Student: The target is a C40 family peptidase from Neisseriales: MMCWLVLLLLSPLASAADHEKTVAVEEPQPAVPLQLQKDLAGEVLLQAMSLTGIAYRFGGQSPATGFDCSGLIRFVFLKSVGYELPRTAAEQARQGKAVGMGELQAGDIVFFNTRGFRFSHSGIYLGKGKFIHAPRAGKTIGISDMTQAYWVKRFDGARRILQHTKAKPPEAPAK

The starting minibinder is: QNLGDDDSEEAREARERMANIMRDDIQEIEEGPVDEETLNYMEGDVEFLAKKLKGGKEYALAMALLALIAKDKKKLAQ

Tutor: All structures and outcomes here are computational predictions, with no experimental confirmation.

Student: Characterise the binding outcome of R17D.

Tutor: Predicted binding is impaired, so the starting design remains the reference. Arg17, on the binder's first helix, rests against target Gly116 and hydrogen bonds to its backbone. Aspartate is shorter and cannot donate such a bond, which may be why the variant has no reliable placement on the target.

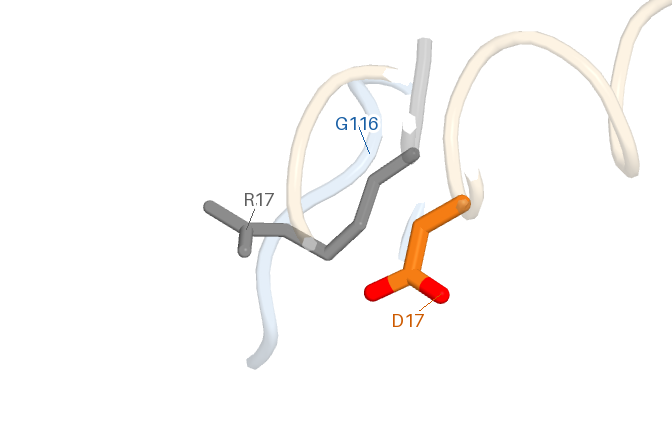
R17D beside target Gly116, with the old side chain in gray, the new one in orange and the target in blue. Dashes in these pictures mark polar contacts in a single prediction; the text counts only contacts that most of the models share.

Student: After E37D, does the binder bind the target more or less avidly?

Tutor: Apparently neither; predicted binding is about the same, and the reference stays. Glu37, on the binder's second helix, hydrogen bonds to target Gln148, whereas the shorter aspartate finds no lasting partner. Binder Arg17 and Ile21 also lose their packing against target Gly116 and Arg115, at no evident cost.

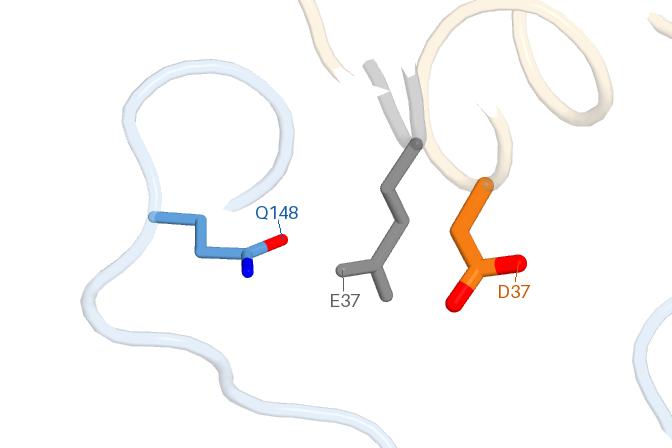
E37D with target Gln148.

Student: Say what D25I does to the interaction with the target.

Tutor: It tightens the modelled interaction, and this variant becomes the reference. Asp25 on the binder's first helix forms a salt bridge with target Arg154, which isoleucine only grazes. However, binder Glu28 now pairs with Arg154, and binder Asp45 with target Arg115, so the benefit may be indirect.

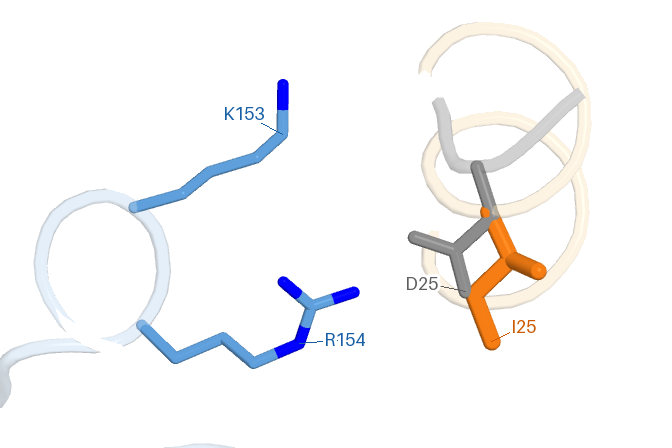
D25I with target Lys153 and Arg154.

Student: What is the binding outcome of Y41V?

Tutor: Binding is predicted to suffer. Tyr41 on the binder's second helix lies against target His133, Tyr150 and Trp151 and hydrogen bonds to Ser144. Valine keeps only the Tyr150 and Trp151 contacts, presumably because it lacks the reach and the hydroxyl.

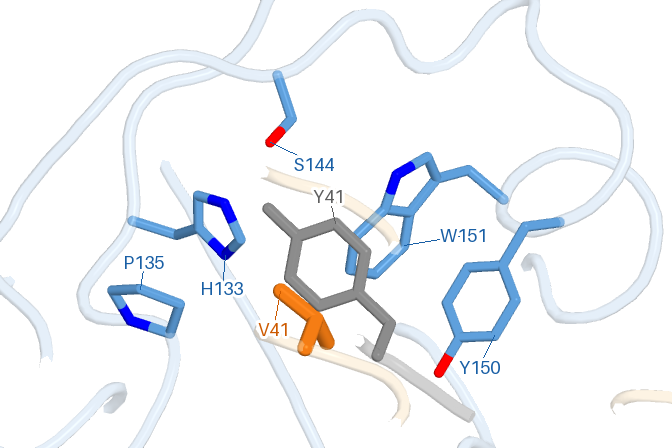
Y41V with target His133, Pro135, Ser144, Tyr150 and Trp151.

Student: Is binding more or less avid after E37K?

Tutor: Far less avid, the prediction suggests. Binder Glu37 only brushes target Ser144 in the reference, yet lysine leaves no dependable bound arrangement. Since aspartate is tolerated in the starting design, the likely problem is positive charge facing a site rich in arginine and lysine.

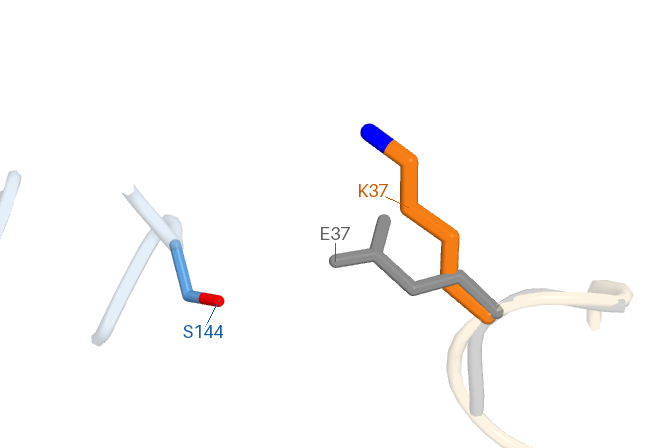
E37K near target Ser144, with the variant laid onto the reference's pose.

Student: What does R17L do to the interaction?

Tutor: It greatly loosens the predicted interaction, and the binder's placement becomes uncertain. Leucine's side chain cannot replace arginine's hydrogen bond to the backbone of target Gly116, and hydrophobic bulk seems a poor substitute.

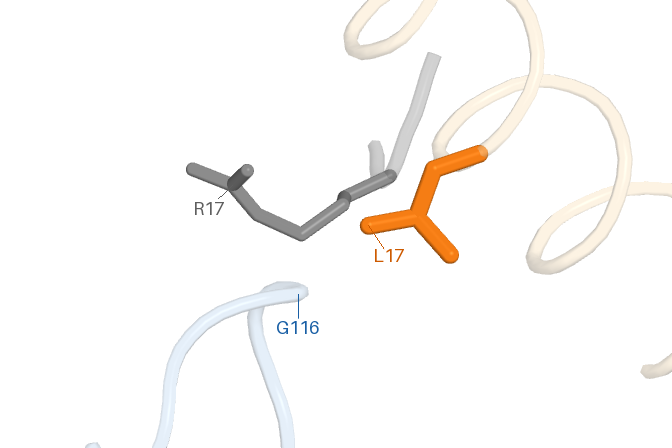
R17L with target Gly116.

Student: Characterise binding with M42V.

Tutor: Computed binding is impaired. On the binder's second helix, valine touches target Tyr150 as methionine does. But binder Arg17 loses its hold on target Gly116, and binder Tyr41 leaves target His133. The shorter, branched side chain may change how the helices sit.

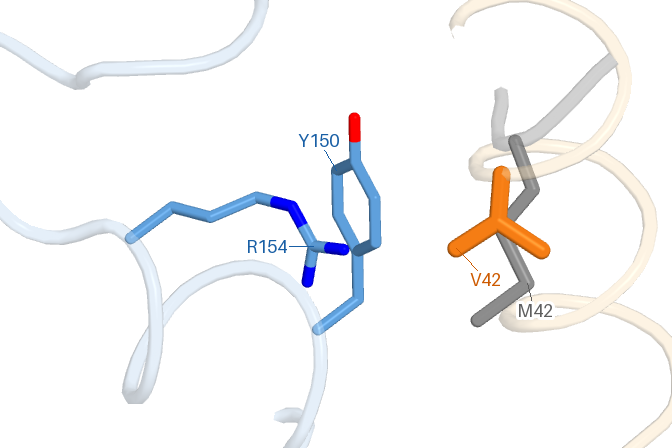
M42V with target Tyr150 and Arg154.

Student: After D45A/F48Y, does the binder hold on more or less avidly?

Tutor: Much less avidly in the prediction, with no trustworthy docking. On the reference's second helix, Asp45 touches target Thr114, forms a salt bridge with Arg115 and hydrogen bonds to Tyr150, while binder Phe48 lies against target Arg115 and Phe117. Alanine removes the carboxylate and tyrosine adds a hydroxyl. Either could be responsible, since they change together.

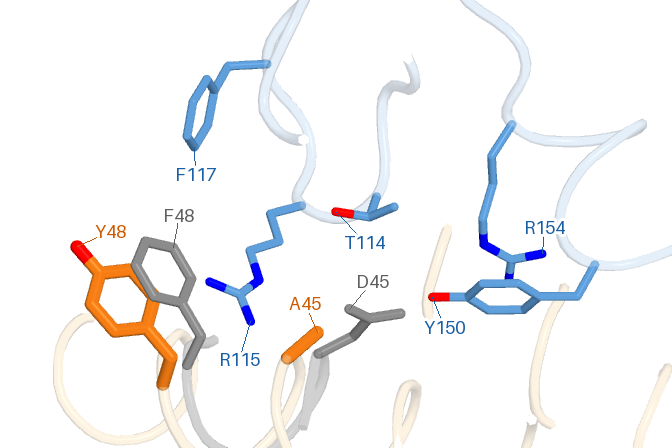
D45A/F48Y laid onto the reference's pose, with target Thr114, Arg115, Phe117, Tyr150 and Arg154.

Student: Say what R17T does to the interaction.

Tutor: It loosens the modelled interaction severely, leaving no convincing placement. Threonine can donate a hydrogen bond but is probably too short to reach target Gly116. Together with aspartate and leucine, it suggests that this position needs both length and a donor.

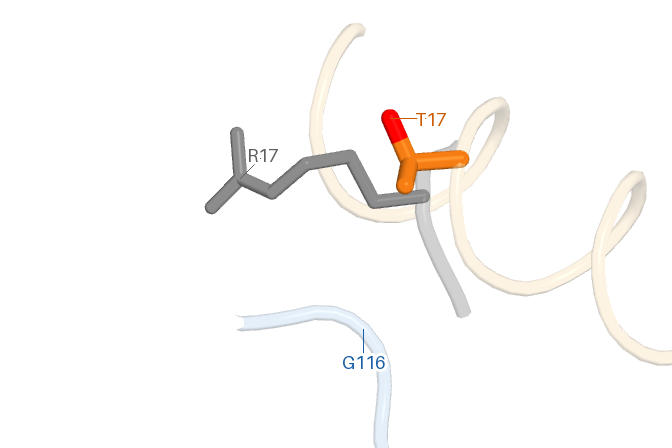
R17T with target Gly116.

Student: How does binding fare with F48Q?

Tutor: Predicted binding is impaired. Glutamine gives up the ring's packing against target Arg115 and Phe117 and merely skims Ala137. The binder shifts, its Arg17 leaving target Gly116 and its Tyr41 leaving target His133. A flat, nonpolar ring suits both arginine and phenylalanine as partners, so it may help seat the whole binder.

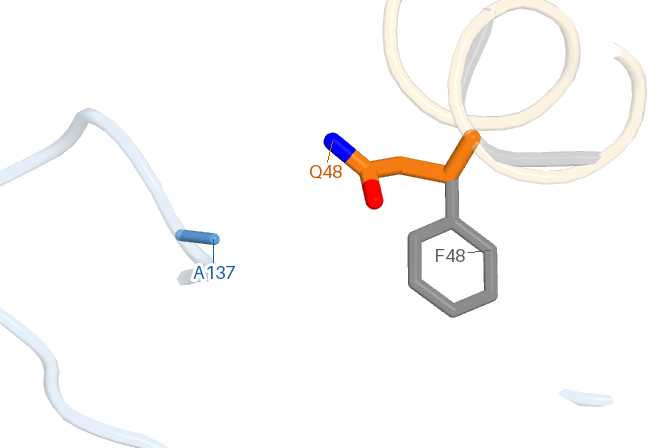
F48Q near target Ala137, with the old binder laid onto the new pose.

Student: Does N40D make binding more or less avid?

Tutor: More avid, by prediction, and it joins D25I in the reference. Asn40 on the binder's second helix makes a backbone hydrogen bond with target Arg136. Aspartate is similar in size but charged, and forms salt bridges with target Arg136 and Lys139, which plausibly explains the gain.

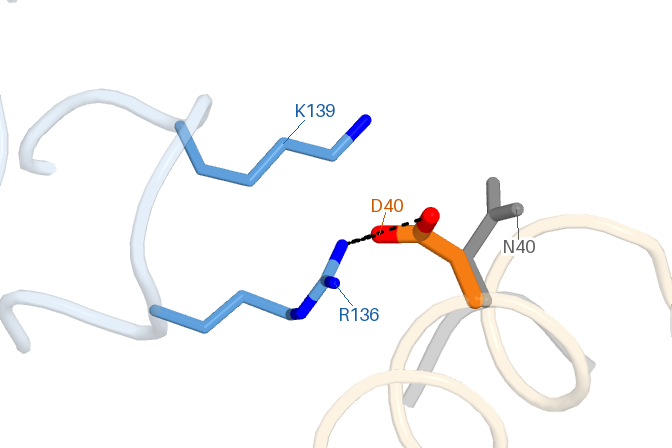
N40D with target Arg136 and Lys139.

Student: What does T38F do to the interaction?

Tutor: It is expected to loosen it greatly. Threonine and phenylalanine both contact target Tyr150 from the binder's second helix, so the contacts do not explain the drop. The ring may simply be too bulky here.

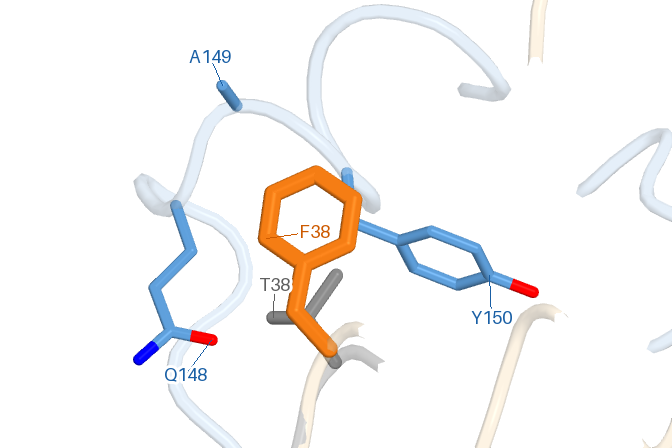
T38F with target Gln148, Ala149 and Tyr150.

Student: Characterise the binding outcome of I25V.

Tutor: Modelled binding is strongly impaired. Both side chains only graze target Arg154, so the local contact offers no explanation. Elsewhere, binder Asp45 loses its salt bridge to target Arg115, and binder Ile21 leaves target Gly116. Binder Asn20 takes over from Arg17 in bonding to the Gly116 backbone, while Arg17 gains contact with target Phe117. Removing one carbon seems to rearrange the interface unfavorably.

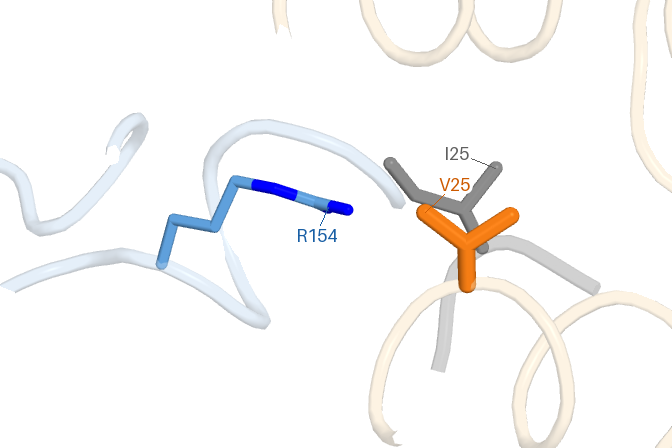
I25V with target Arg154.

Student: After D40K, is binding more or less avid?

Tutor: Far less avid, as computed. The salt bridges to target Arg136 and Lys139 give way to glancing contacts, and lysine probably repels both. The predicted order at this position follows charge: aspartate, then asparagine, with lysine apparently the poorest fit.

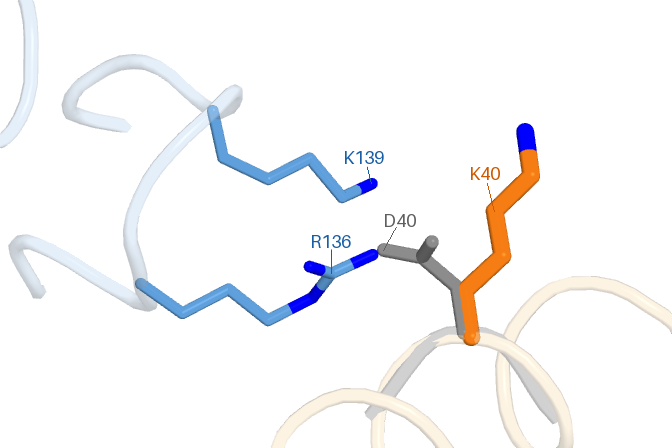
D40K with target Arg136 and Lys139.

Student: Say what T38I/Y41N does to the interaction.

Tutor: It tightens the predicted interaction, and both substitutions enter the reference. Binder Ile38 keeps threonine's contact with target Tyr150 and adds Gln148. Binder Asn41 retains only Tyr150, giving up target His133, Ser144 and Trp151. New hydrogen bonds link binder Asp35 to target Gln148, binder Glu37 to target Ser144, and the backbone of binder Gly44 to target Arg115, although binder Glu28 stops packing against target Lys153.

Neither substitution can be credited alone. Given the valine result, merely shrinking position 41 is unlikely to be the explanation.

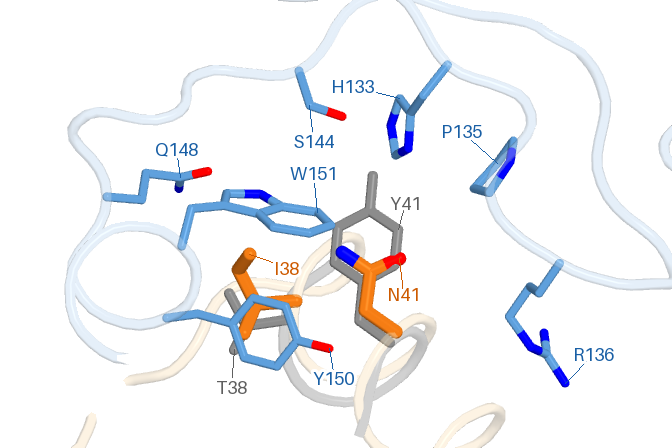
T38I/Y41N with target His133, Pro135, Arg136, Ser144, Gln148, Tyr150 and Trp151.

Student: What is the binding outcome of I21T?

Tutor: Predicted binding improves, making this variant the reference. Ile21 on the binder's first helix rests against target Thr114, Arg115 and Gly116. Threonine instead hydrogen bonds to the Gly116 backbone, suggesting that a small polar group suits this loop. Binder Asp45 also gains packing against target Arg115, while binder Gly44 loses its bond there.

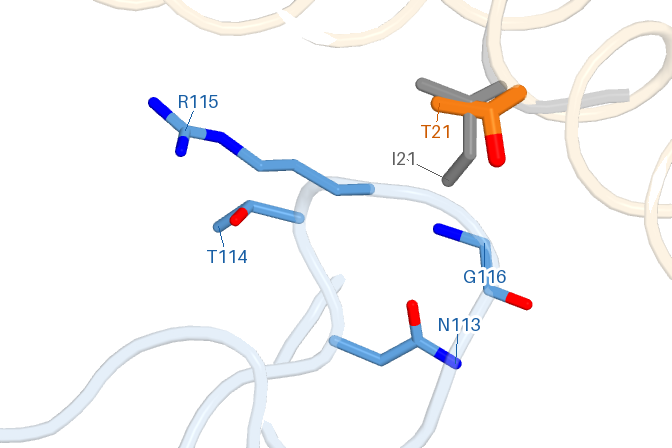
I21T with target Asn113, Thr114, Arg115 and Gly116.

Student: Which design is best overall?

Tutor: The variant carrying I21T/D25I/T38I/N40D/Y41N ranks far above the start in predicted binding, and its interface is modelled with confidence. Its sequence is: QNLGDDDSEEAREARERMANTMRDIIQEIEEGPVDEEILDNMEGDVEFLAKKLKGGKEYALAMALLALIAKDKKKLAQ

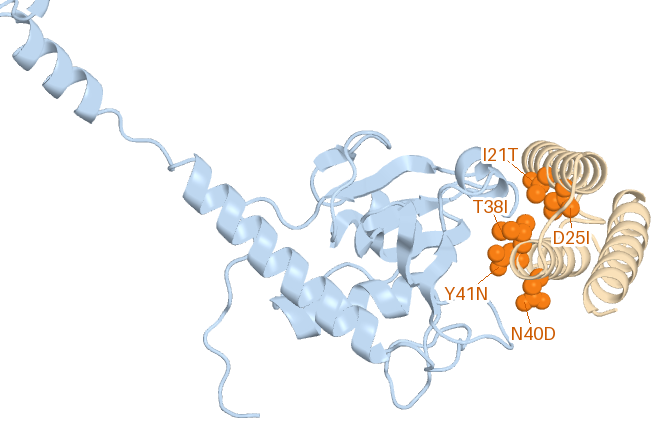
The whole final complex, with the target in pale blue, the binder in pale orange and side chains that differ from the start as orange spheres.

Student: What does this target want from a binder?

Tutor: The predictions favor acidic side chains facing its basic residues. The clearest case is binder Asp40, paired with target Arg136 and Lys139. In the final model, binder Glu43 and Glu47 also pair with Arg136, while binder Asp24, Glu28 and Asp45 meet target Lys153, Arg154 and Arg115, respectively. Binder position 25 is an exception, preferring isoleucine to both aspartate and valine.

They also favor hydrogen bonds to the backbone of target Gly116, from the binder's long Arg17 and small Thr21. For packing, they favor the binder's Phe48 ring against target Arg115 and Phe117, and its flexible Met42 and the Ile38 and Asn41 pair around target Tyr150.

The binder changes they disfavor are lysine at 37 or 40, shorter replacements for Arg17, phenylalanine at 38, valine at 25, 41 or 42, glutamine at 48, and the D45A/F48Y combination.